A small protein surface made of helix, strand and loop poses a mixed chemical problem: a binder must cover nonpolar side chains while satisfying any backbone groups that it hides from water. Here that surface belonged to a bacterial heavy-metal-associated (HMA) domain, and the binder was a nanobody.

Target sequence: MNEIVLSVTGMTCGGCVNSVTKVLTALPGVKTADVTLTPGQARVTYDPARVARAAMVQAIVNAGFGVTD

Starting nanobody: QVQLVESGGGLVQAGDSLRLSCAASGRTSSYYNMGWFRQALGKEREFVAVINWFGDRTYYTDSVKGRFTISRDNAKNTVYLQMNSLKPEDTAVYYCARPIFNFFTRRLLNEEETYWGQGTQVTVSS

Backbone model:
């Protein structure tokens, strides 16, 4: 299992945190997603053989938010 | 900080086409969605269209489906709205913005934040 921290922009409320958590945990290969509002971050534990950073970024963006490098 | 500048509006006849542009400037290496909104005189601002960062997902309000096409060129940091078959009811000030739109649920979160530019006027006469 690997861990990654993604910087997430556009989250302004607790509902936004839940939305990001939901789309990340729905990805095959994601074990946990710990999403915070301040700072806007997602700490993701995942199986690198099943899911990559690109899929996590895509999920967050398609949920309505931004990701910074 | 990102600045958004809309352009391409004008006065046209019903049935004509216009292409709006939205140039984003400022620092960023980030992934974000972009959208178009419009506000007619005496009405509230309404959602028109949104495109994800990757360009592979779009969503349109019902009244413009089939007539308007949103696209983006990330190399130019520019988003476009191609407006075909224009109608007088399309008359409005058009704004671009970075909406919070969920493509899985097709839900737009209303934001009070003022990342709006000055907009570009589109007037469609009969």
């Amino acid at each position: 299992m690997n861990e990654i921290v993604l910087s997430v922009t556009g989250m302004t409320c607790g509902g936004c945190v839940n939305s990001v958590t939901k789309v990340l945990t729905a990805l095959p290969g994601v074990k946990t997603a710990d999403v915070t509002l301040t700072p806007g971050q997602a700490r993701v534990t995942y199986d690198p053989a099943r899911v990559a950073r690109a899929a996590m970024v895509q999920a967050i963006v398609n949920a309505g938010f931004g990701v910074t490098d | 900080q990102v600045q958004l500048v809309e352009s391409g509006g004008g006065l046209v006849q019903a049935g004509d086409s216009l292409r709006l542009s939205c140039a984003a400037s400022g620092r960023t290496s980030s992934y974000y969605n972009m959208g178009w909104f419009r506000q007619a005189l005496g009405k509230e601002r309404e959602f028109v269209a949104v495109i994800n960062w990757f360009g592979d997902r779009t969503y349109y309000t019902d009244s413009v489906k089939g007539r308007f096409t949103i696209s983006r060129d990330n190399a130019k940091n520019t988003v476009y709205l191609q407006m075909n078959s224009l109608k007088p009811e399309d008359t409005a000030v058009y704004y671009c913005a970075r909406p919070i739109f969920n493509f899985f649920t097709r839900r737009l979160l209303n934001e009070e934040e003022t990342y709006w530019g000055q907009g570009t006027q589109v007037t469609v006469s009969s």

Residues are numbered sequentially along each chain, not by an antibody convention. Every structure and binding outcome here was computed, and nothing was measured.

In the starting model, the nanobody's CDR1 loop lay along the target's last strand, CDR2 met the helix bearing target Gln58, Val61 and Asn62, and CDR3 reached around that helix's end. Substitutions always refer to the nanobody, and each step was made from and compared with the best design so far, initially this one.

The first step, Tyr31→Val + Asn33→Ser, was predicted to be severely damaging. In CDR1, Tyr31 had rested against target Val57 and Val67 and formed a backbone hydrogen bond with Val67, while Asn33 had bonded to the backbone of target Val61. The variant could not be placed reliably. Both replacements were shorter and may have fallen short of these partners.

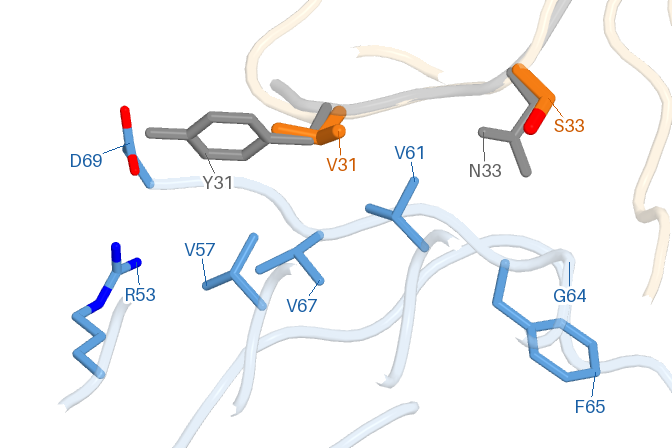
Tyr31→Val + Asn33→Ser overlaid on the earlier pose near target Val57, Val61 and Val67, with old side chains gray, new ones orange and target residues blue. Only one of the repeated predictions is pictured each time, with dashes for its possible hydrogen bonds; the description keeps to bonds found in a majority of the models.

Ser29→Tyr + Asp56→Thr + Phe101→Leu gave a far poorer predicted binder, with no dependable pose. Ser29 in CDR1 and Phe101 in CDR3 had made backbone hydrogen bonds with target Asp69 and Gly64, respectively, and Asp56 in CDR2 had only grazed target Gln58. Backbone bonds can survive a side-chain exchange, so altered loop shape was one possible cause.

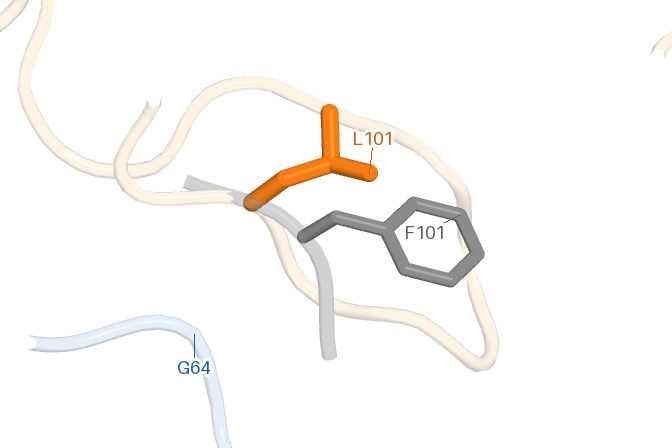
Phe101→Leu overlaid on the earlier pose beside target Gly64.

With Phe54→Asn + Leu109→Ile, the nanobody was predicted to bind much more weakly, and its position became uncertain. The Phe54 ring in CDR2 had covered target Gln58 and Val61, whereas Leu109 in CDR3 had merely brushed target Cys16. A small polar amide would cover that helix face poorly, although the two substitutions were not separated.

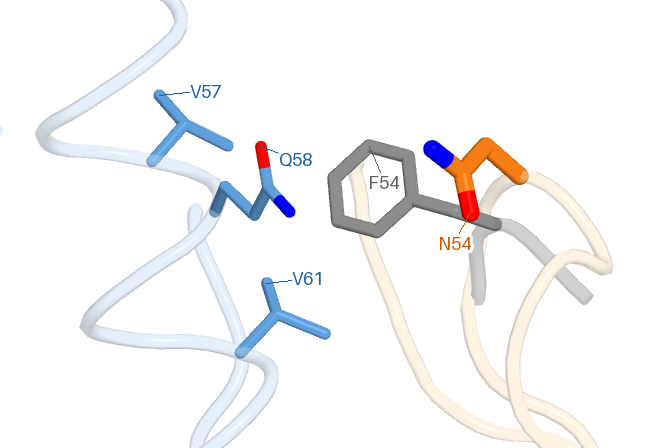
Phe54→Asn with target Val57, Gln58 and Val61.

Arg57→Ser + Phe103→Thr was far inferior by the score. Arg57 in CDR2 and Phe103 in CDR3 had both leaned on target Asn62, and Phe103 had also bonded to it, backbone to backbone. No convincing complex emerged, perhaps because shortening both side chains left Asn62 uncovered.

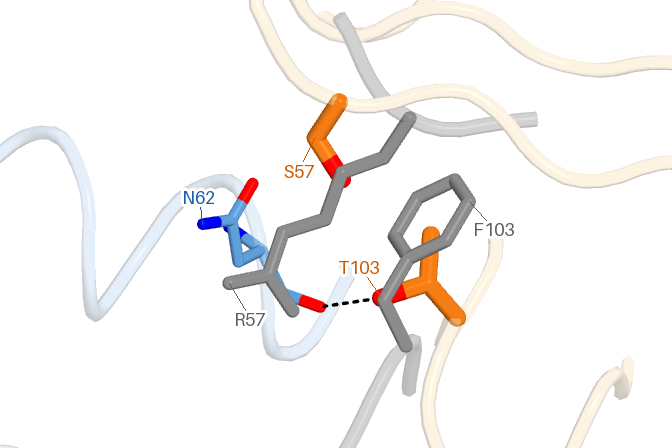
Phe103→Thr + Arg57→Ser around target Asn62.

Ser29→Gly alone was predicted to impair binding greatly, leaving no trustworthy pose. Glycine retains the backbone atoms through which Ser29 had bonded to target Asp69, so the contacts did not explain this result.

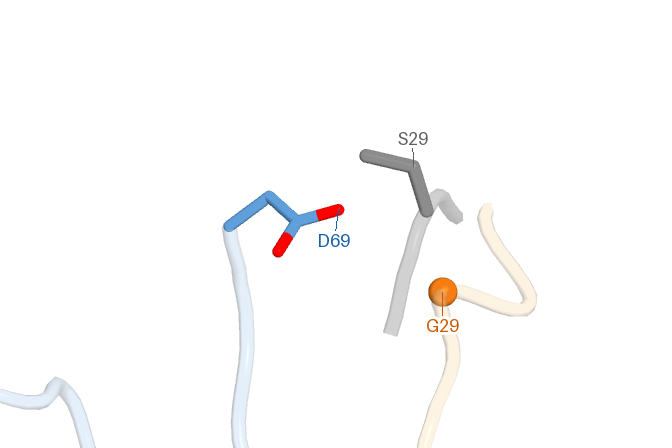
Ser29→Gly overlaid on the earlier pose beside target Asp69.

The step Tyr31→Thr + Phe54→Leu + Leu109→Ser produced a much poorer predicted binder that could not be positioned with confidence. It removed the rings lying against target Val57 and Val67 and against Gln58 and Val61, along with the leucine near target Cys16. Less nonpolar coverage was a plausible cause, though no single position could be blamed.

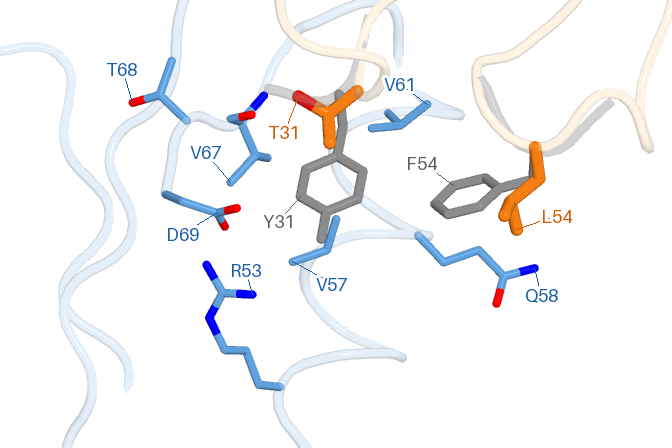
Tyr31→Thr + Phe54→Leu overlaid on the earlier pose near target Val57, Gln58, Val61 and Val67.

Phe104→Ile, in CDR3, was predicted to weaken binding. The phenylalanine had nestled against target Val23, Asn62 and Ala63, but isoleucine only skimmed Val23 and Asn62. The backbone bond between nanobody Phe101 and target Gly64 also disappeared. Hydrophobicity alone was apparently insufficient, and the ring's reach may have helped seat the whole loop.

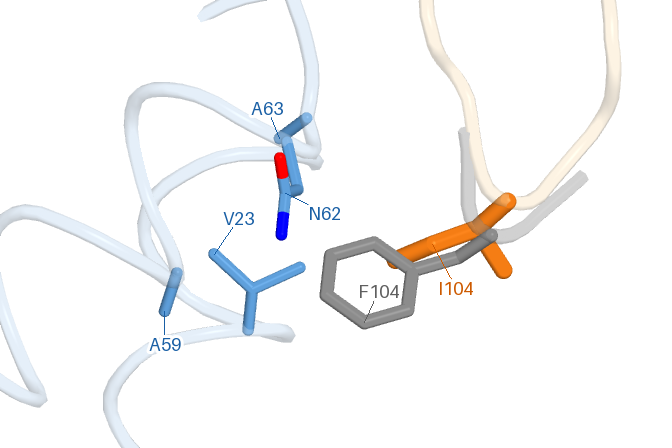
Phe104→Ile among target Val23, Ala59, Asn62 and Ala63.

Phe54→Tyr + Arg57→Ser + Ile100→Val was predicted to be advantageous and became the best design so far. Tyr54 kept the ring contacts with target Gln58 and Val61 and added a hydrogen bond to the Gln58 backbone, presumably through its hydroxyl. Ser57 gave up the contact with target Asn62, while Val100 in CDR3 met target Gly10 and Phe65 as isoleucine had. The new bond was an attractive explanation, but the gain belonged to the three together. Arg57 was evidently dispensable in this setting, which cast more suspicion on Phe103→Thr in the earlier pair.

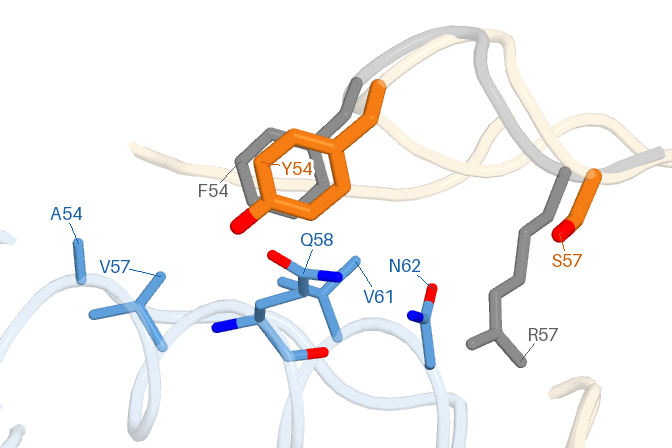
Phe54→Tyr + Arg57→Ser near target Gln58, Val61 and Asn62.

On this background, Ser29→Ala + Tyr31→Leu was predicted to bind far more weakly, without a well-defined pose. Both positions had tied the CDR1 backbone to the target, at Asp69 and Val67. Leucine is nonpolar but may not span target Val57 and Val67 as the ring did, and the alanine could also have contributed.

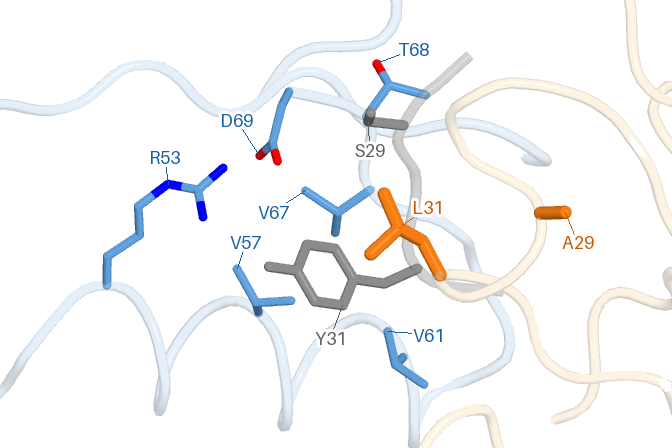
Tyr31→Leu + Ser29→Ala overlaid on the earlier pose near target Val57, Val67 and Asp69.

Pro99→Lys was predicted to be highly damaging. This CDR3 proline had made only glancing contact with target Gly64, yet the variant found no reliable placement. Proline restricts the backbone, so its loss may have loosened the neighboring residues that did meet the target. Lysine also introduced bulk and charge.

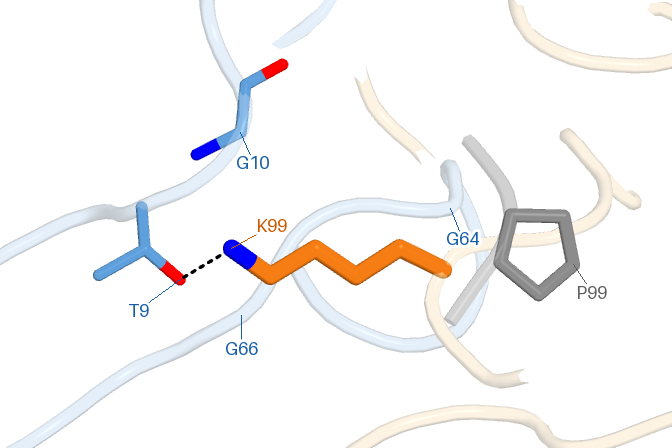
Pro99→Lys near target Thr9, Gly10, Gly64 and Gly66.

Ser29→Gly + Phe101→Lys proved far inferior by the score, and the model did not settle on a complex. The replaced residues had supplied backbone bonds to target Asp69 and Gly64. A charged, flexible lysine could have disturbed CDR3, but the glycine had already fared badly alone, so the cause stayed open.

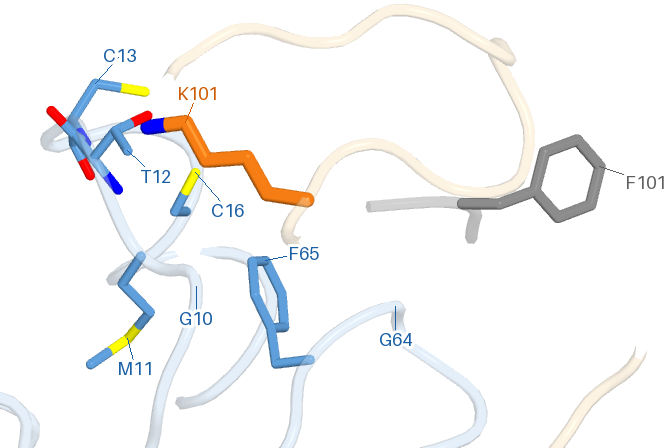
Phe101→Lys overlaid on the earlier pose near target Met11, Cys13, Cys16, Gly64 and Phe65.

Tyr31→Val + Tyr54→Thr + Phe104→Ser was predicted to impair binding severely. Each CDR lost a ring, which had faced target Val57 and Val67, Gln58 and Val61, or Val23, Asn62 and Ala63. No credible pose remained, as might be expected when small side chains replace so much contact surface.

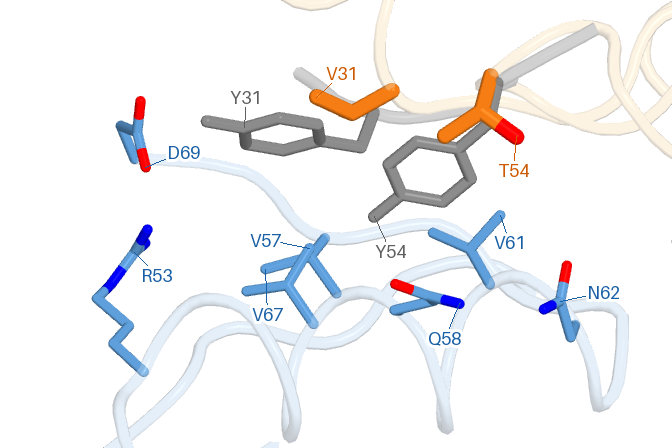
Tyr31→Val + Tyr54→Thr overlaid on the earlier pose near target Val57, Gln58, Val61 and Val67.

Ser29→Gly + Glu113→Gln was predicted to bind more tightly, and both substitutions were carried forward. Gly29 preserved the backbone bond to target Asp69, and position 113 in CDR3 had no lasting target contact before or after. Nanobody Ser30 and Val100 actually lost their contacts with target Thr68 and Gly10, so the contacts did not explain the gain. Removing a negative charge may have helped. The same glycine had appeared in two much poorer variants, so its effect seemed to depend on the surrounding sequence.

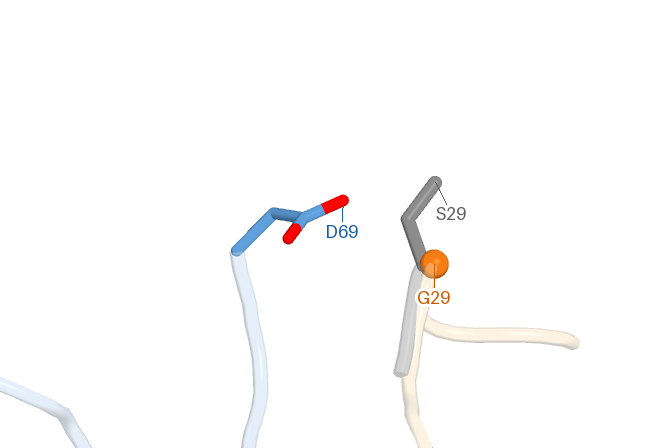
Ser29→Gly beside target Asp69.

Pro99→Ala yielded a far poorer predicted binder with an uncertain pose. Little direct contact was at stake, only the light touch on target Gly64. Because small, neutral alanine fared badly just as lysine had, loss of proline's backbone constraint was a likelier explanation than bulk or charge.

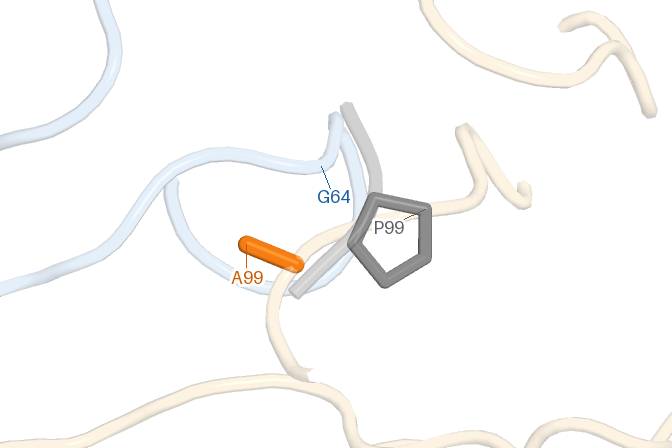
Pro99→Ala beside target Gly64.

Tyr54→Gln was predicted to weaken binding sharply. Glutamine still lay against target Gln58 but lost both the bond to its backbone and the contact with target Val61. A new hydrogen bond from nanobody Asn102 to the backbone of target Ala63 did not compensate. This single substitution suggested that polar groups could not stand in for a ring covering the helix.

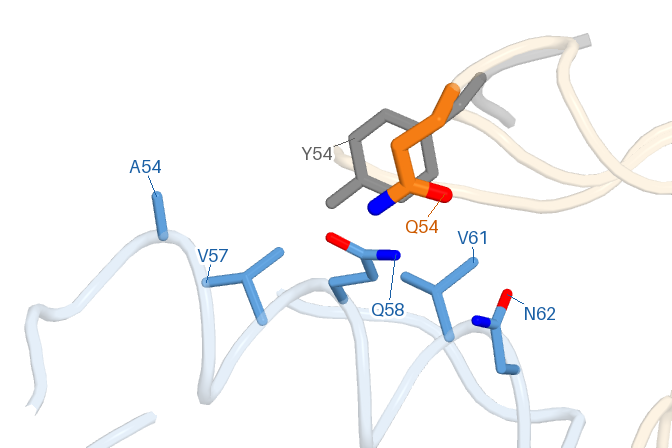
Tyr54→Gln with target Val57, Gln58, Val61 and Asn62.

For Asn33→Asp, the prediction was much weaker binding, with no secure placement. Asn33 had bonded to the backbone of target Val61, probably by donating a hydrogen to the carbonyl. Aspartate has nearly the same shape but normally cannot donate, and would put a negative charge beside that oxygen.

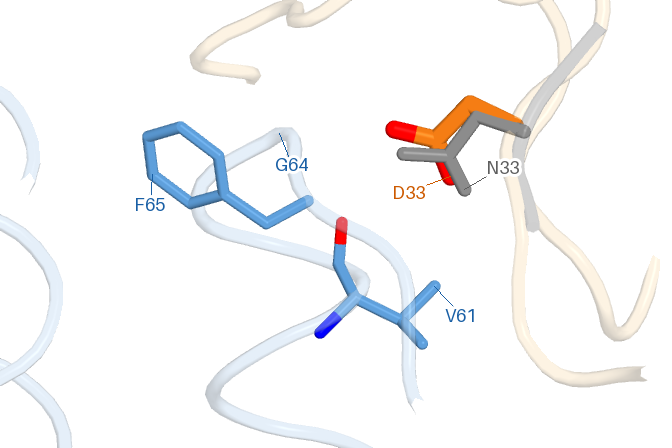
Asn33→Asp overlaid on the earlier pose near target Val61, Gly64 and Phe65.

Ser30→Thr + Tyr31→Trp + Tyr54→Phe was far inferior by the score and gave no reliable complex. Ser30 had sat at the fringe of target Val67 and Thr68. Tryptophan may have fitted poorly against target Val57 and Val67, and Phe54 lacked the hydroxyl for bonding to target Gln58. Since the starting design had bound with Phe54 in the model, the CDR1 substitutions were suspect, but keeping aromatic rings was clearly no guarantee.

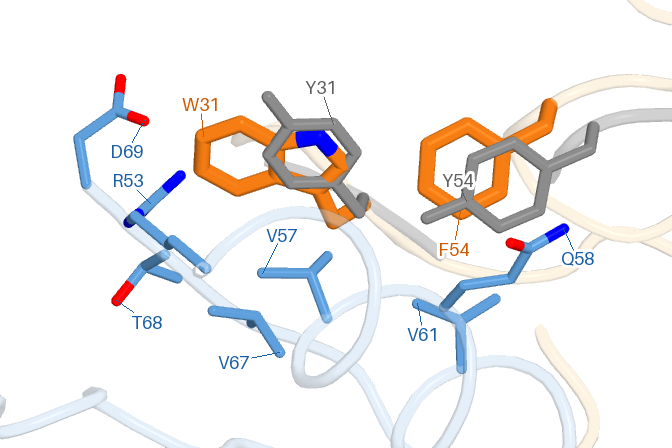
Tyr31→Trp + Tyr54→Phe near target Val57, Gln58, Val61 and Val67.

Thr28→Asn + Gly29→Asn was predicted to bind more weakly. Position 28 in CDR1 stayed clear of the target, and Asn29 retained the backbone bond to target Asp69. The contacts offered no reason for the decline.

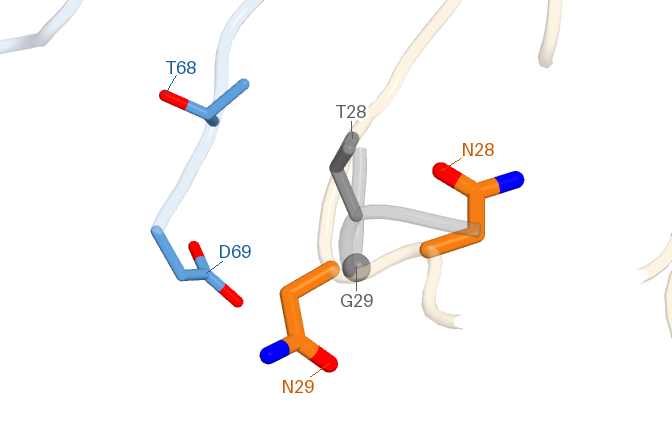
Gly29→Asn + Thr28→Asn near target Thr68 and Asp69.

Glu112→Gly was predicted to improve binding and was kept. Neither side chain made a persistent target contact from this CDR3 position, so the effect was presumably indirect. Removing another negative charge, or letting the loop adjust, could have been responsible.

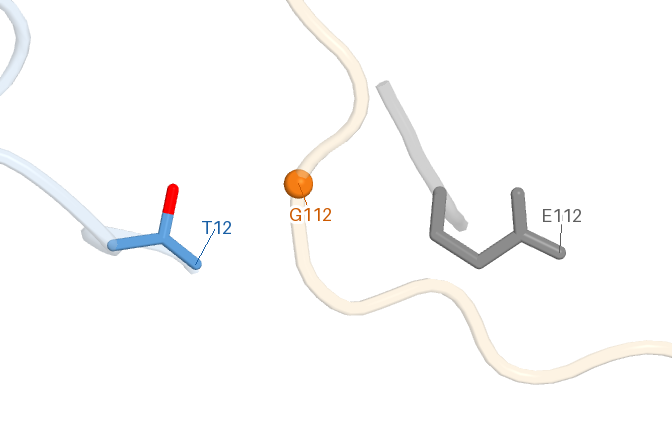
Glu112→Gly near target Thr12, with the old binder overlaid on the new pose.

This was the best design overall, a far better predicted binder than the start, although its modelled interface was only moderately confident. It carried Ser29→Gly + Phe54→Tyr + Arg57→Ser + Ile100→Val + Glu112→Gly + Glu113→Gln. In its model, nanobody Arg98 bonded to target Thr9, Leu109 joined Val100 against target Phe65, and Ser30 again met target Thr68. The bond from position 29 to target Asp69 was no longer among the main contacts.

Final nanobody: QVQLVESGGGLVQAGDSLRLSCAASGRTGSYYNMGWFRQALGKEREFVAVINWYGDSTYYTDSVKGRFTISRDNAKNTVYLQMNSLKPEDTAVYYCARPVFNFFTRRLLNEGQTYWGQGTQVTVSS

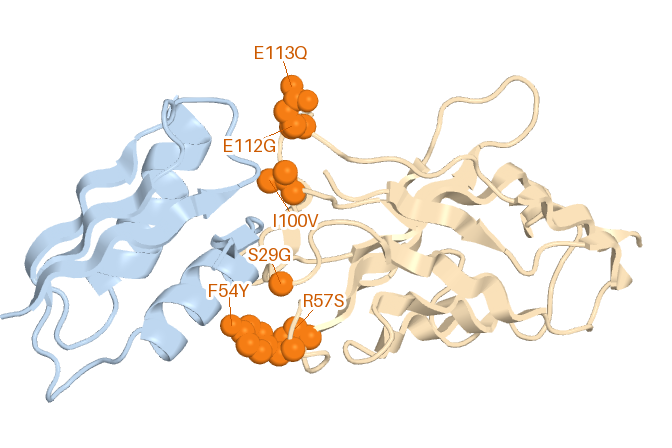
The whole final complex, with the target pale blue, the binder pale orange and side chains that differ from the start as orange spheres.

For this target, the predictions favored aromatic rings over its nonpolar patches and hydrogen bonds to its backbone. The best-supported choices were nanobody Tyr54 across target Gln58 and Val61, Phe104 against target Val23, Asn62 and Ala63, a neutral donor in Asn33 facing target Val61, and Pro99, probably to shape CDR3. Nanobody Tyr31, against target Val57 and Val67, and Phe101 and Phe103, with backbone bonds to target Gly64 and Asn62, also appeared worth keeping, though they were changed only in combinations. Position 100 accepted either isoleucine or valine against target Phe65, and the best design had uncharged residues at 112 and 113. The predictions argued against exchanging interface rings for smaller or polar side chains, placing an acid at 33, removing the proline, or assuming that a substitution at 29 would behave alike in every background.